The target is a HEAT repeat domain-containing protein from Actinomycetes.

Target sequence: MQEVVPINATNGTPQHTRVADALSAEDTSVRLQAALAAGSSADPGFLEPLVQRCATEPDFFVRDMLSWALTRLSPEITLPRIRQELDSERAQARSQALHTLSKIGDRSAWPWITRDALHDTDDEVARTAWRVAVALVPEDEKKDLAAGLVTQLGRGDRAVRLSLSRALVDLGDESEAVLAEAAEHPDPAVAAHARATEWLRHHPETGPDEAKRVVMLGPERAAAADAAAAGGAETPNTAEPVEPAQC

Starting minibinder sequence: SDREEILEELVDSVDFSDEGLEEDLEKAVDELARLPRERDKGGDSLDAMANGTPEERRKFQKTLYEFLSQFTPEERREEFREFIEFFLRPV

All structures and binding effects described here are computed predictions, not measurements.

## Variant 1: F86D

In helix 5, binder F86 rests against target D64, S67, W68 and K103, and its backbone hydrogen-bonds to K103. Is F86D a neutral change for binding?

No, it is predicted to be detrimental. Aspartate only grazes target W68 and K103, and is probably too small and polar to replace the ring. The parent sequence, meaning the best design so far, is replaced only when a variant improves on it, so it stays as it is.

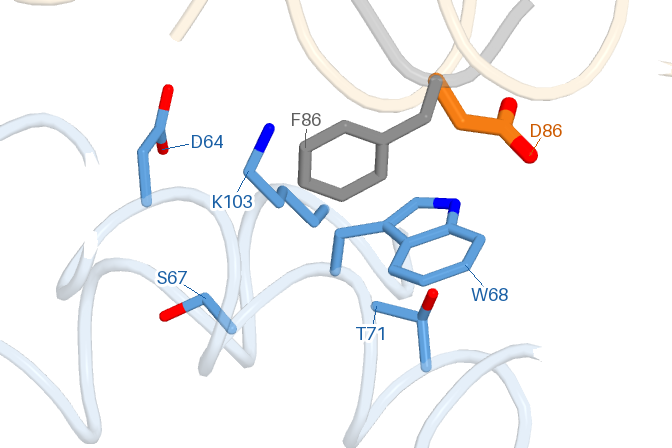
F86D beside target D64, S67, W68 and K103, with the old side chain in gray, the new one in orange and target residues in blue. Only one of the repeated predictions is pictured each time, with dashes for its possible hydrogen bonds; the discussion ignores those that don't recur across predictions.

## Variant 2: T63Y

Binder T63, in helix 4, touches target L32 and Q33. Is T63Y worth synthesizing if the goal is tighter binding?

No, it is expected to bind worse. Tyrosine keeps both contacts, reaches target L36 and hydrogen-bonds to the backbone of target S29, but binder F60 loses target M65. The bulky ring may disturb how the helix sits.

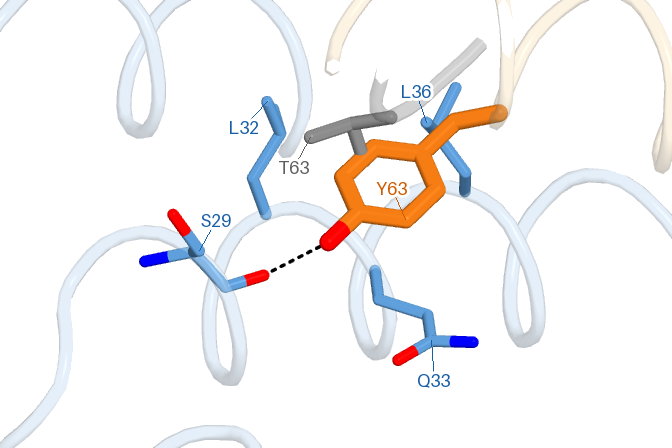
T63Y with target S29, L32, Q33 and L36.

## Variant 3: S45I and V91I

Binder S45, in helix 3, hydrogen-bonds to target D64 and K103, while the terminal V91 lies against target R131. Do S45I and V91I strengthen the binder's hold?

No, predicted binding stays roughly where it was. I45 meets target F61 and D64, bonding to D64 through its backbone, and I91 touches target H99 and R131. Added packing may offset the loss of the serine hydroxyl.

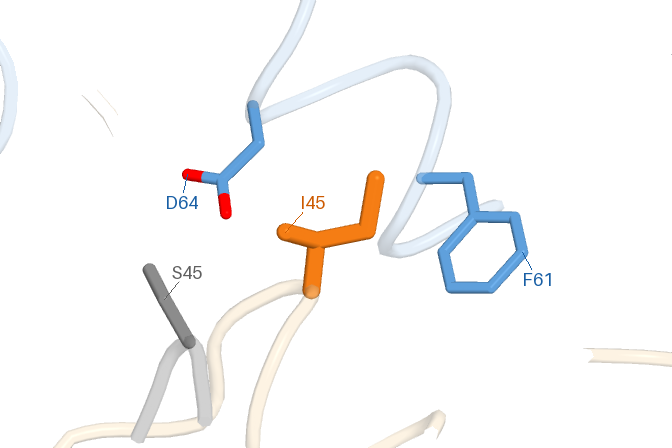
S45I near target F61 and D64, with the old binder overlaid on the new pose.

## Variant 4: F67S and P90T

Binder F67, in helix 4, covers target L36 and S40, and loop residue P90 just brushes target S102. Do F67S and P90T tend to improve or spoil binding?

They spoil it badly in the prediction. S67 hardly reaches the ring's former partners, and T90 makes no lasting contact. Lost hydrophobic packing at position 67 is the likelier cause, though neither change is tested alone.

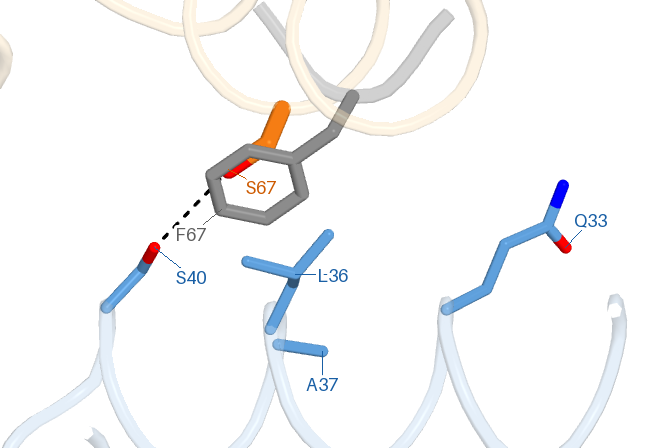
F67S with target Q33, L36, A37 and S40.

## Variant 5: F60I and F86I

Binder F60, in helix 4, touches target F61 and M65, while binder F86 lies among target D64, S67, W68 and K103. Could F60I and F86I weaken the interaction?

Yes, the modelled interaction is far weaker. The binder shifts, leaving I60 against target L32 and I86 against target W68 and K103, and binder E82 loses its salt bridge to target R72. Branched isoleucine may be a poor substitute for a flat ring, but the two effects cannot be separated here.

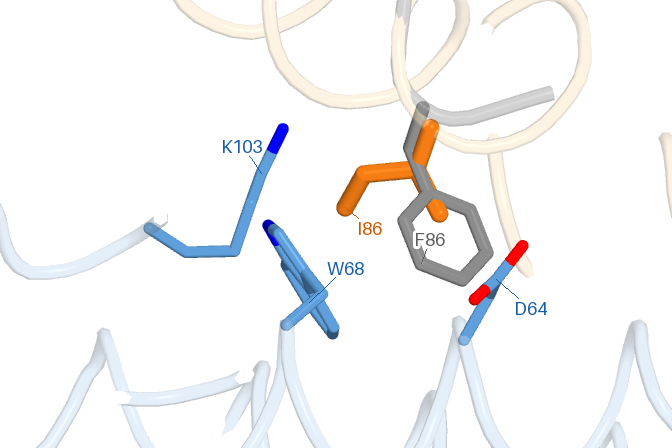
F86I near target D64, W68 and K103, with the old binder overlaid on the new pose.

## Variant 6: R57Y

Binder R57, in helix 4, makes only glancing contact with target F61. Is R57Y neutral as far as binding goes?

No, it is computed to be detrimental. Tyrosine finds no steady partner, and contacts along the helix rearrange: binder F60, T63 and F67 lose target M65, Q33 and S40, respectively, while other contacts form. The effect is probably indirect.

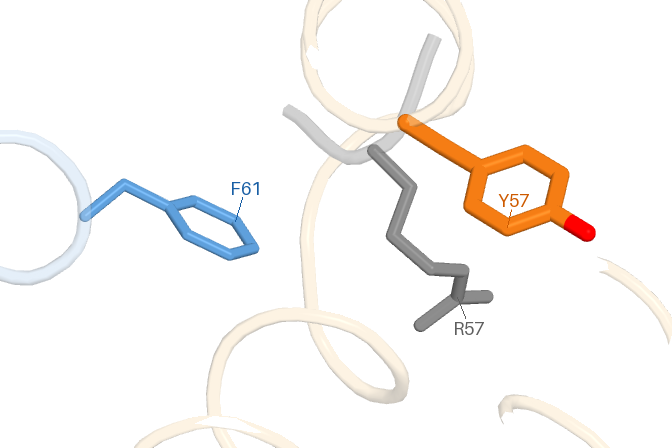
R57Y with target F61.

## Variant 7: G52A and F87L

Binder G52, in a loop, has no stable target contact, and F87, in helix 5, leans on target M65. Is a variant with G52A and F87L worth making for tighter binding?

Yes, it is predicted to bind far better. A52 now meets target F61, whereas L87 only skims target D64, M65 and K103. Binder D44 gains contact with target F60 and a salt bridge to target R127. The added methyl may extend the hydrophobic patch, and the smaller leucine may let the binder settle, but neither change can be credited alone. Both enter the parent sequence.

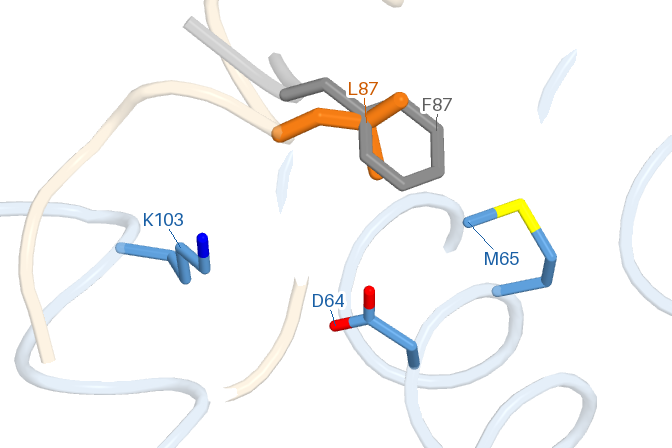
F87L with target D64, M65 and K103.

## Variant 8: F86G

In the new parent sequence, binder F86 contacts target D64, S67, W68, T71 and K103. Does F86G strengthen the hold on the target?

No, predicted binding gets much weaker. Glycine keeps the backbone hydrogen bond to target K103 but none of the packing, and salt bridges to target R127 and R166 also disappear. This suggests that the ring supplies most of this position's value, and glycine may also loosen the helix.

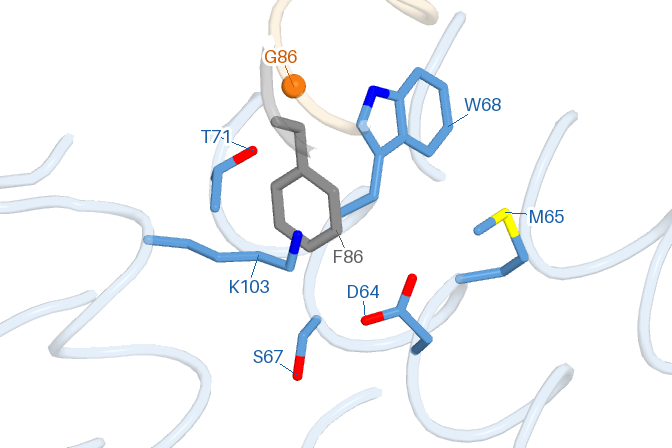
F86G with target D64, M65, S67, W68, T71 and K103.

## Variant 9: F60R

Binder F60 now sits against target M65. Does F60R tend to improve or spoil binding?

It seems to do neither in the prediction. Arginine lies against target F61, while binder A48 and A52 lose contact with that ring. Its long aliphatic stem may provide enough packing to compensate.

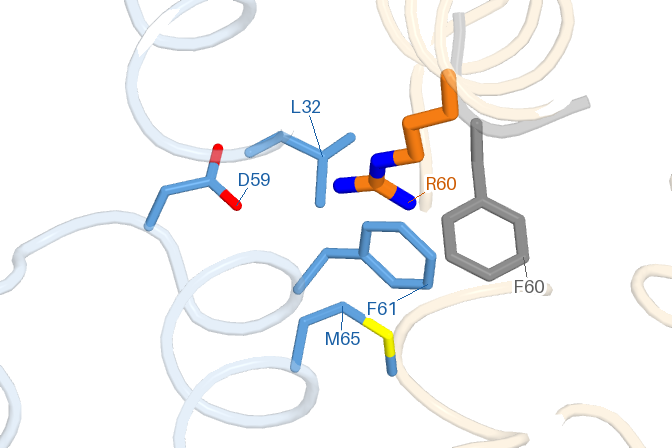
Binder F60R with target L32, D59, F61 and M65.

## Variant 10: R37Q and R89D

Binder R37, in helix 2, grazes target G207 and P208. Binder R89, in the terminal loop, holds target K103 through packing and hydrogen bonds involving each residue's backbone. Could R37Q and R89D weaken the interaction?

Yes, they are expected to weaken it. Q37 remains peripheral, and D89 keeps only faint contact with target K103. Despite its complementary charge, aspartate may be too short to reproduce arginine's grip, although R37Q could also contribute.

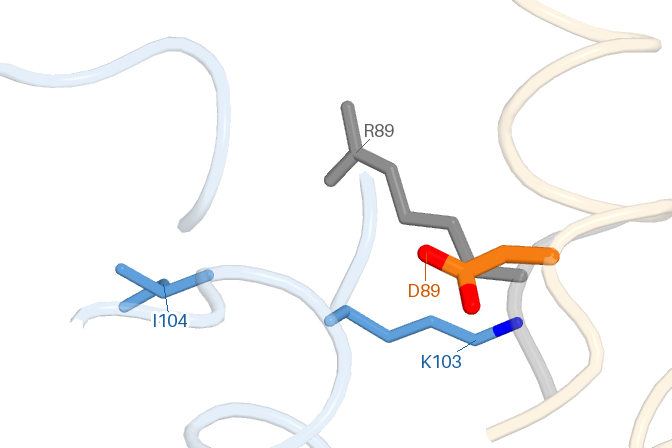
R89D with target K103 and I104.

## Variant 11: S45K

Binder S45 links target D64 and K103 by hydrogen bonds. Is S45K a neutral change?

No, it harms modelled binding. K45 makes neither bond and merely brushes target R131. The binder moves, and its D40 and D47 lose salt bridges to target R166. Since isoleucine is tolerated here alongside V91I, the trouble is probably a long, positive side chain near target K103 and R131, more than the missing hydroxyl.

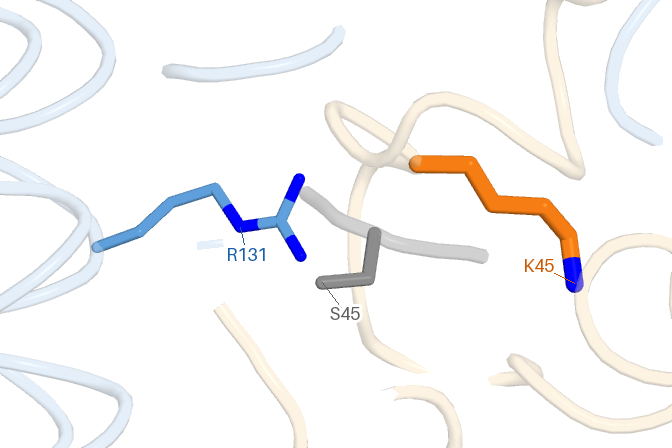
S45K near target R131, with the old binder overlaid on the new pose.

## Variant 12: F83I

Binder F83, in helix 5, nestles against target M65 and W68. Is F83I worth synthesizing for a tighter hold?

Yes, it likely is, as predicted binding improves. Isoleucine keeps both partners. Binder F60 gains target L32 and binder E79 hydrogen-bonds to target S40, though some other contacts lapse. A more compact hydrophobic side chain may help the neighbouring helices fit. F83I joins the parent sequence.

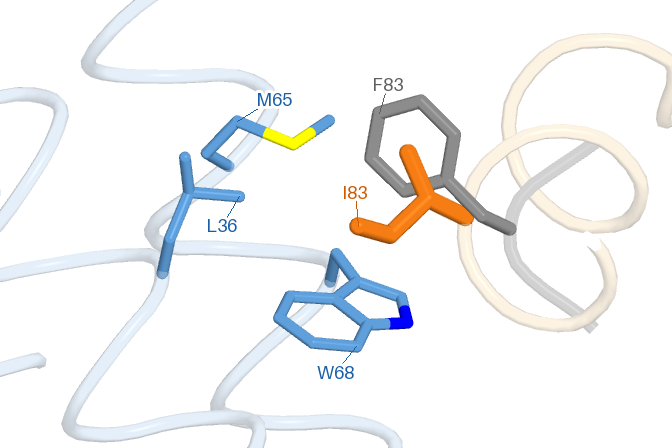
F83I with target L36, M65 and W68.

## Variant 13: M49L

Binder M49, in helix 3, touches target F61. Does M49L strengthen the binder's grip?

No, computed binding stays about level. Leucine meets the same ring, suggesting that either medium-sized hydrophobic side chain serves. The parent sequence keeps M49.

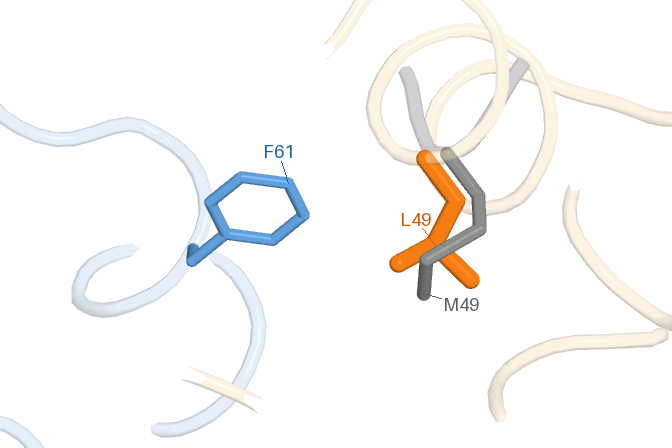
M49L with target F61.

## Variant 14: E82I

Binder E82, in helix 5, forms a salt bridge with target R72. Is E82I more apt to improve or spoil binding?

It is predicted to do neither. Isoleucine trades the salt bridge for packing against target W68 and R72, and a few contacts elsewhere drop away. The nonpolar contact may roughly repay those losses.

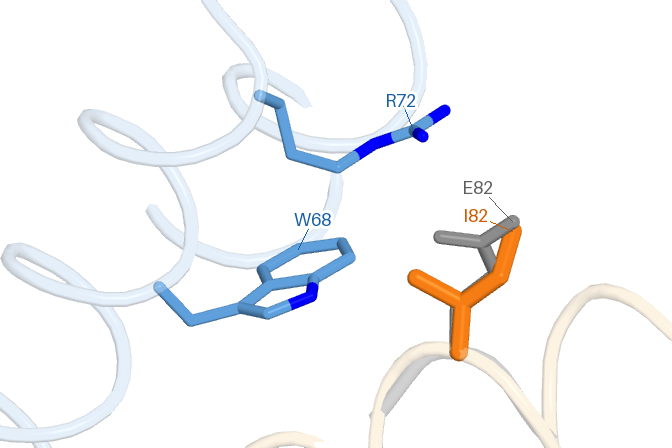
E82I with target W68 and R72.

## Variant 15: F60W

Binder F60 now contacts target L32 and F61. Could F60W weaken the interaction?

That is unlikely, as modelled binding stays similar. Tryptophan keeps both partners, and binder A48 regains target F61. With arginine also tolerated, this site appears to accept quite different large side chains.

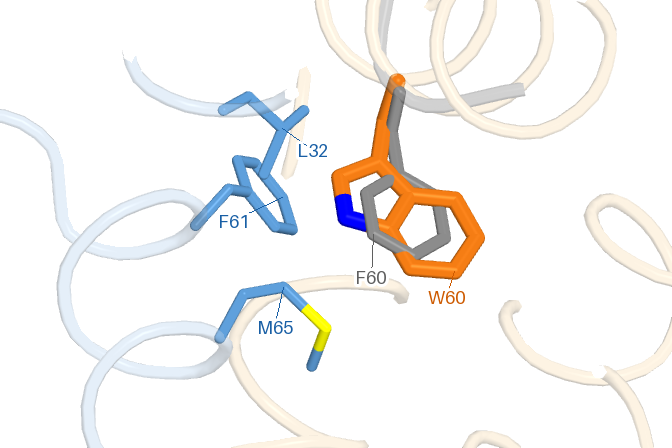
Binder F60W with target L32, F61 and M65.

## Variant 16: G42S and F86Y

Binder G42, in a loop, skims target R131, while binder F86 lies among target D64, M65, S67, W68, T71 and K103. Are G42S and F86Y neutral together?

Yes, the pair is predicted to be neutral. S42 only grazes target R166. Y86 preserves the ring's contacts and adds hydrogen bonds to target D64 and H99, which may just cover the cost of taking its hydroxyl out of water.

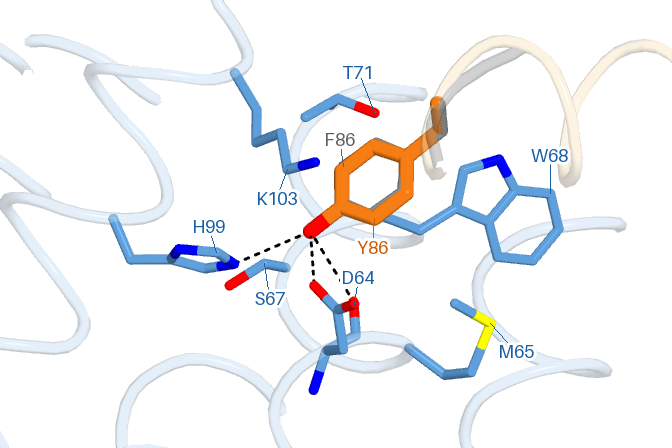
F86Y with target D64, M65, S67, W68, T71, H99 and K103.

## Variant 17: D40W and T63Y

Binder D40, in a loop, lightly touches target P204 and T206, and binder T63 rests on target L32 and Q33. Is a variant with D40W and T63Y worth making for tighter binding?

No, it is expected to bind worse. W40 finds no lasting partner. Y63 contacts target S29, L32 and Q33, but binder F60 and F67 lose target L32 and Q33, respectively. Crowding by tyrosine would fit the earlier result for T63Y alone, though D40W may play a part.

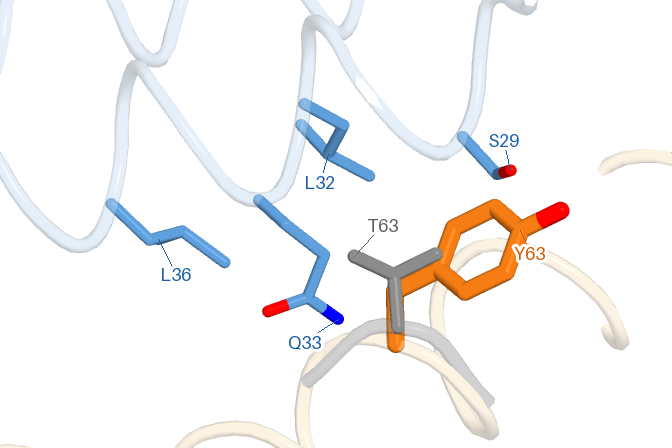
T63Y beside target S29, L32, Q33 and L36.

## Variant 18: D44Q

Binder D44, in helix 3, forms salt bridges with target R127 and R131. Does D44Q strengthen the hold on the target?

No, predicted binding is about the same. Glutamine lies against target F60, H99 and R131 and hydrogen-bonds to H99, which may make up for the lost charge pairing. The parent sequence keeps D44.

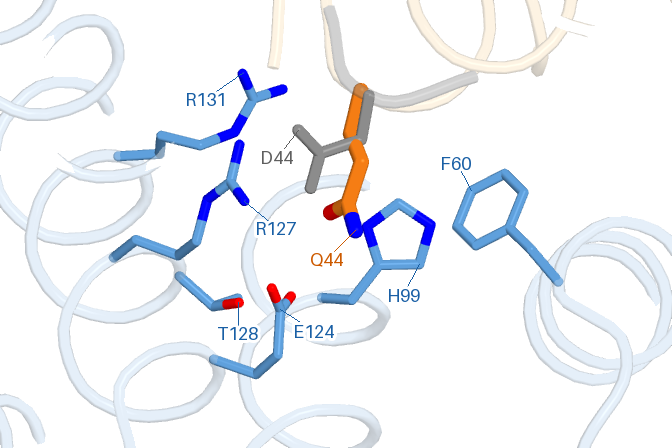
D44Q with target F60, H99, R127 and R131.

## What the predictions favor

The best design is variant 12, which carries G52A, F83I and F87L and is predicted to bind far better than the start.

Final sequence: SDREEILEELVDSVDFSDEGLEEDLEKAVDELARLPRERDKGGDSLDAMANATPEERRKFQKTLYEFLSQFTPEERREEFREIIEFLLRPV

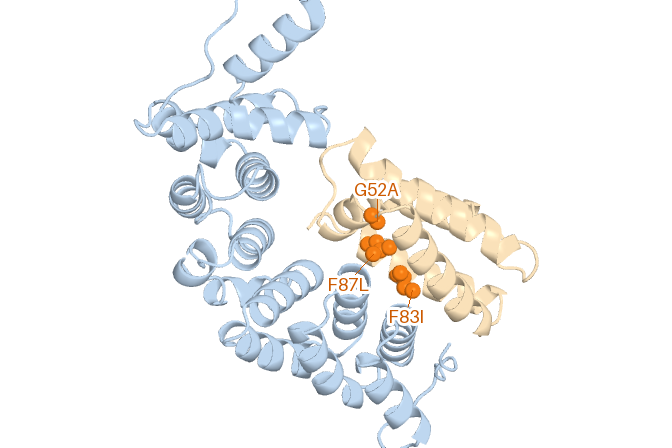
The whole final complex, with the target in pale blue, the binder in pale orange and side chains that differ from the start as orange spheres.

The predictions favor a hydrophobic core built from binder helices 3, 4 and 5. The clearest preference is for an aromatic ring at binder position 86, against target W68, K103 and their neighbours. At binder position 83, isoleucine suits target M65 and W68 better than phenylalanine does. Binder A52 and L87 are favored as a pair, with A52 joining methionine or leucine at position 49 against target F61. Paired changes also suggest keeping binder F67 over target L36 and binder R89 on target K103.

There is more freedom at binder position 60, which accepts phenylalanine, tryptophan or arginine, and at positions 44 and 82, where salt bridges can be traded for other contacts with little predicted effect.

On the binder, the predictions argue against aspartate or glycine at 86, tyrosine at 57 or 63, and lysine at 45. Small polar residues fit well at 45 and 63, with serine bridging target D64 and K103 and threonine sitting against target L32 and Q33.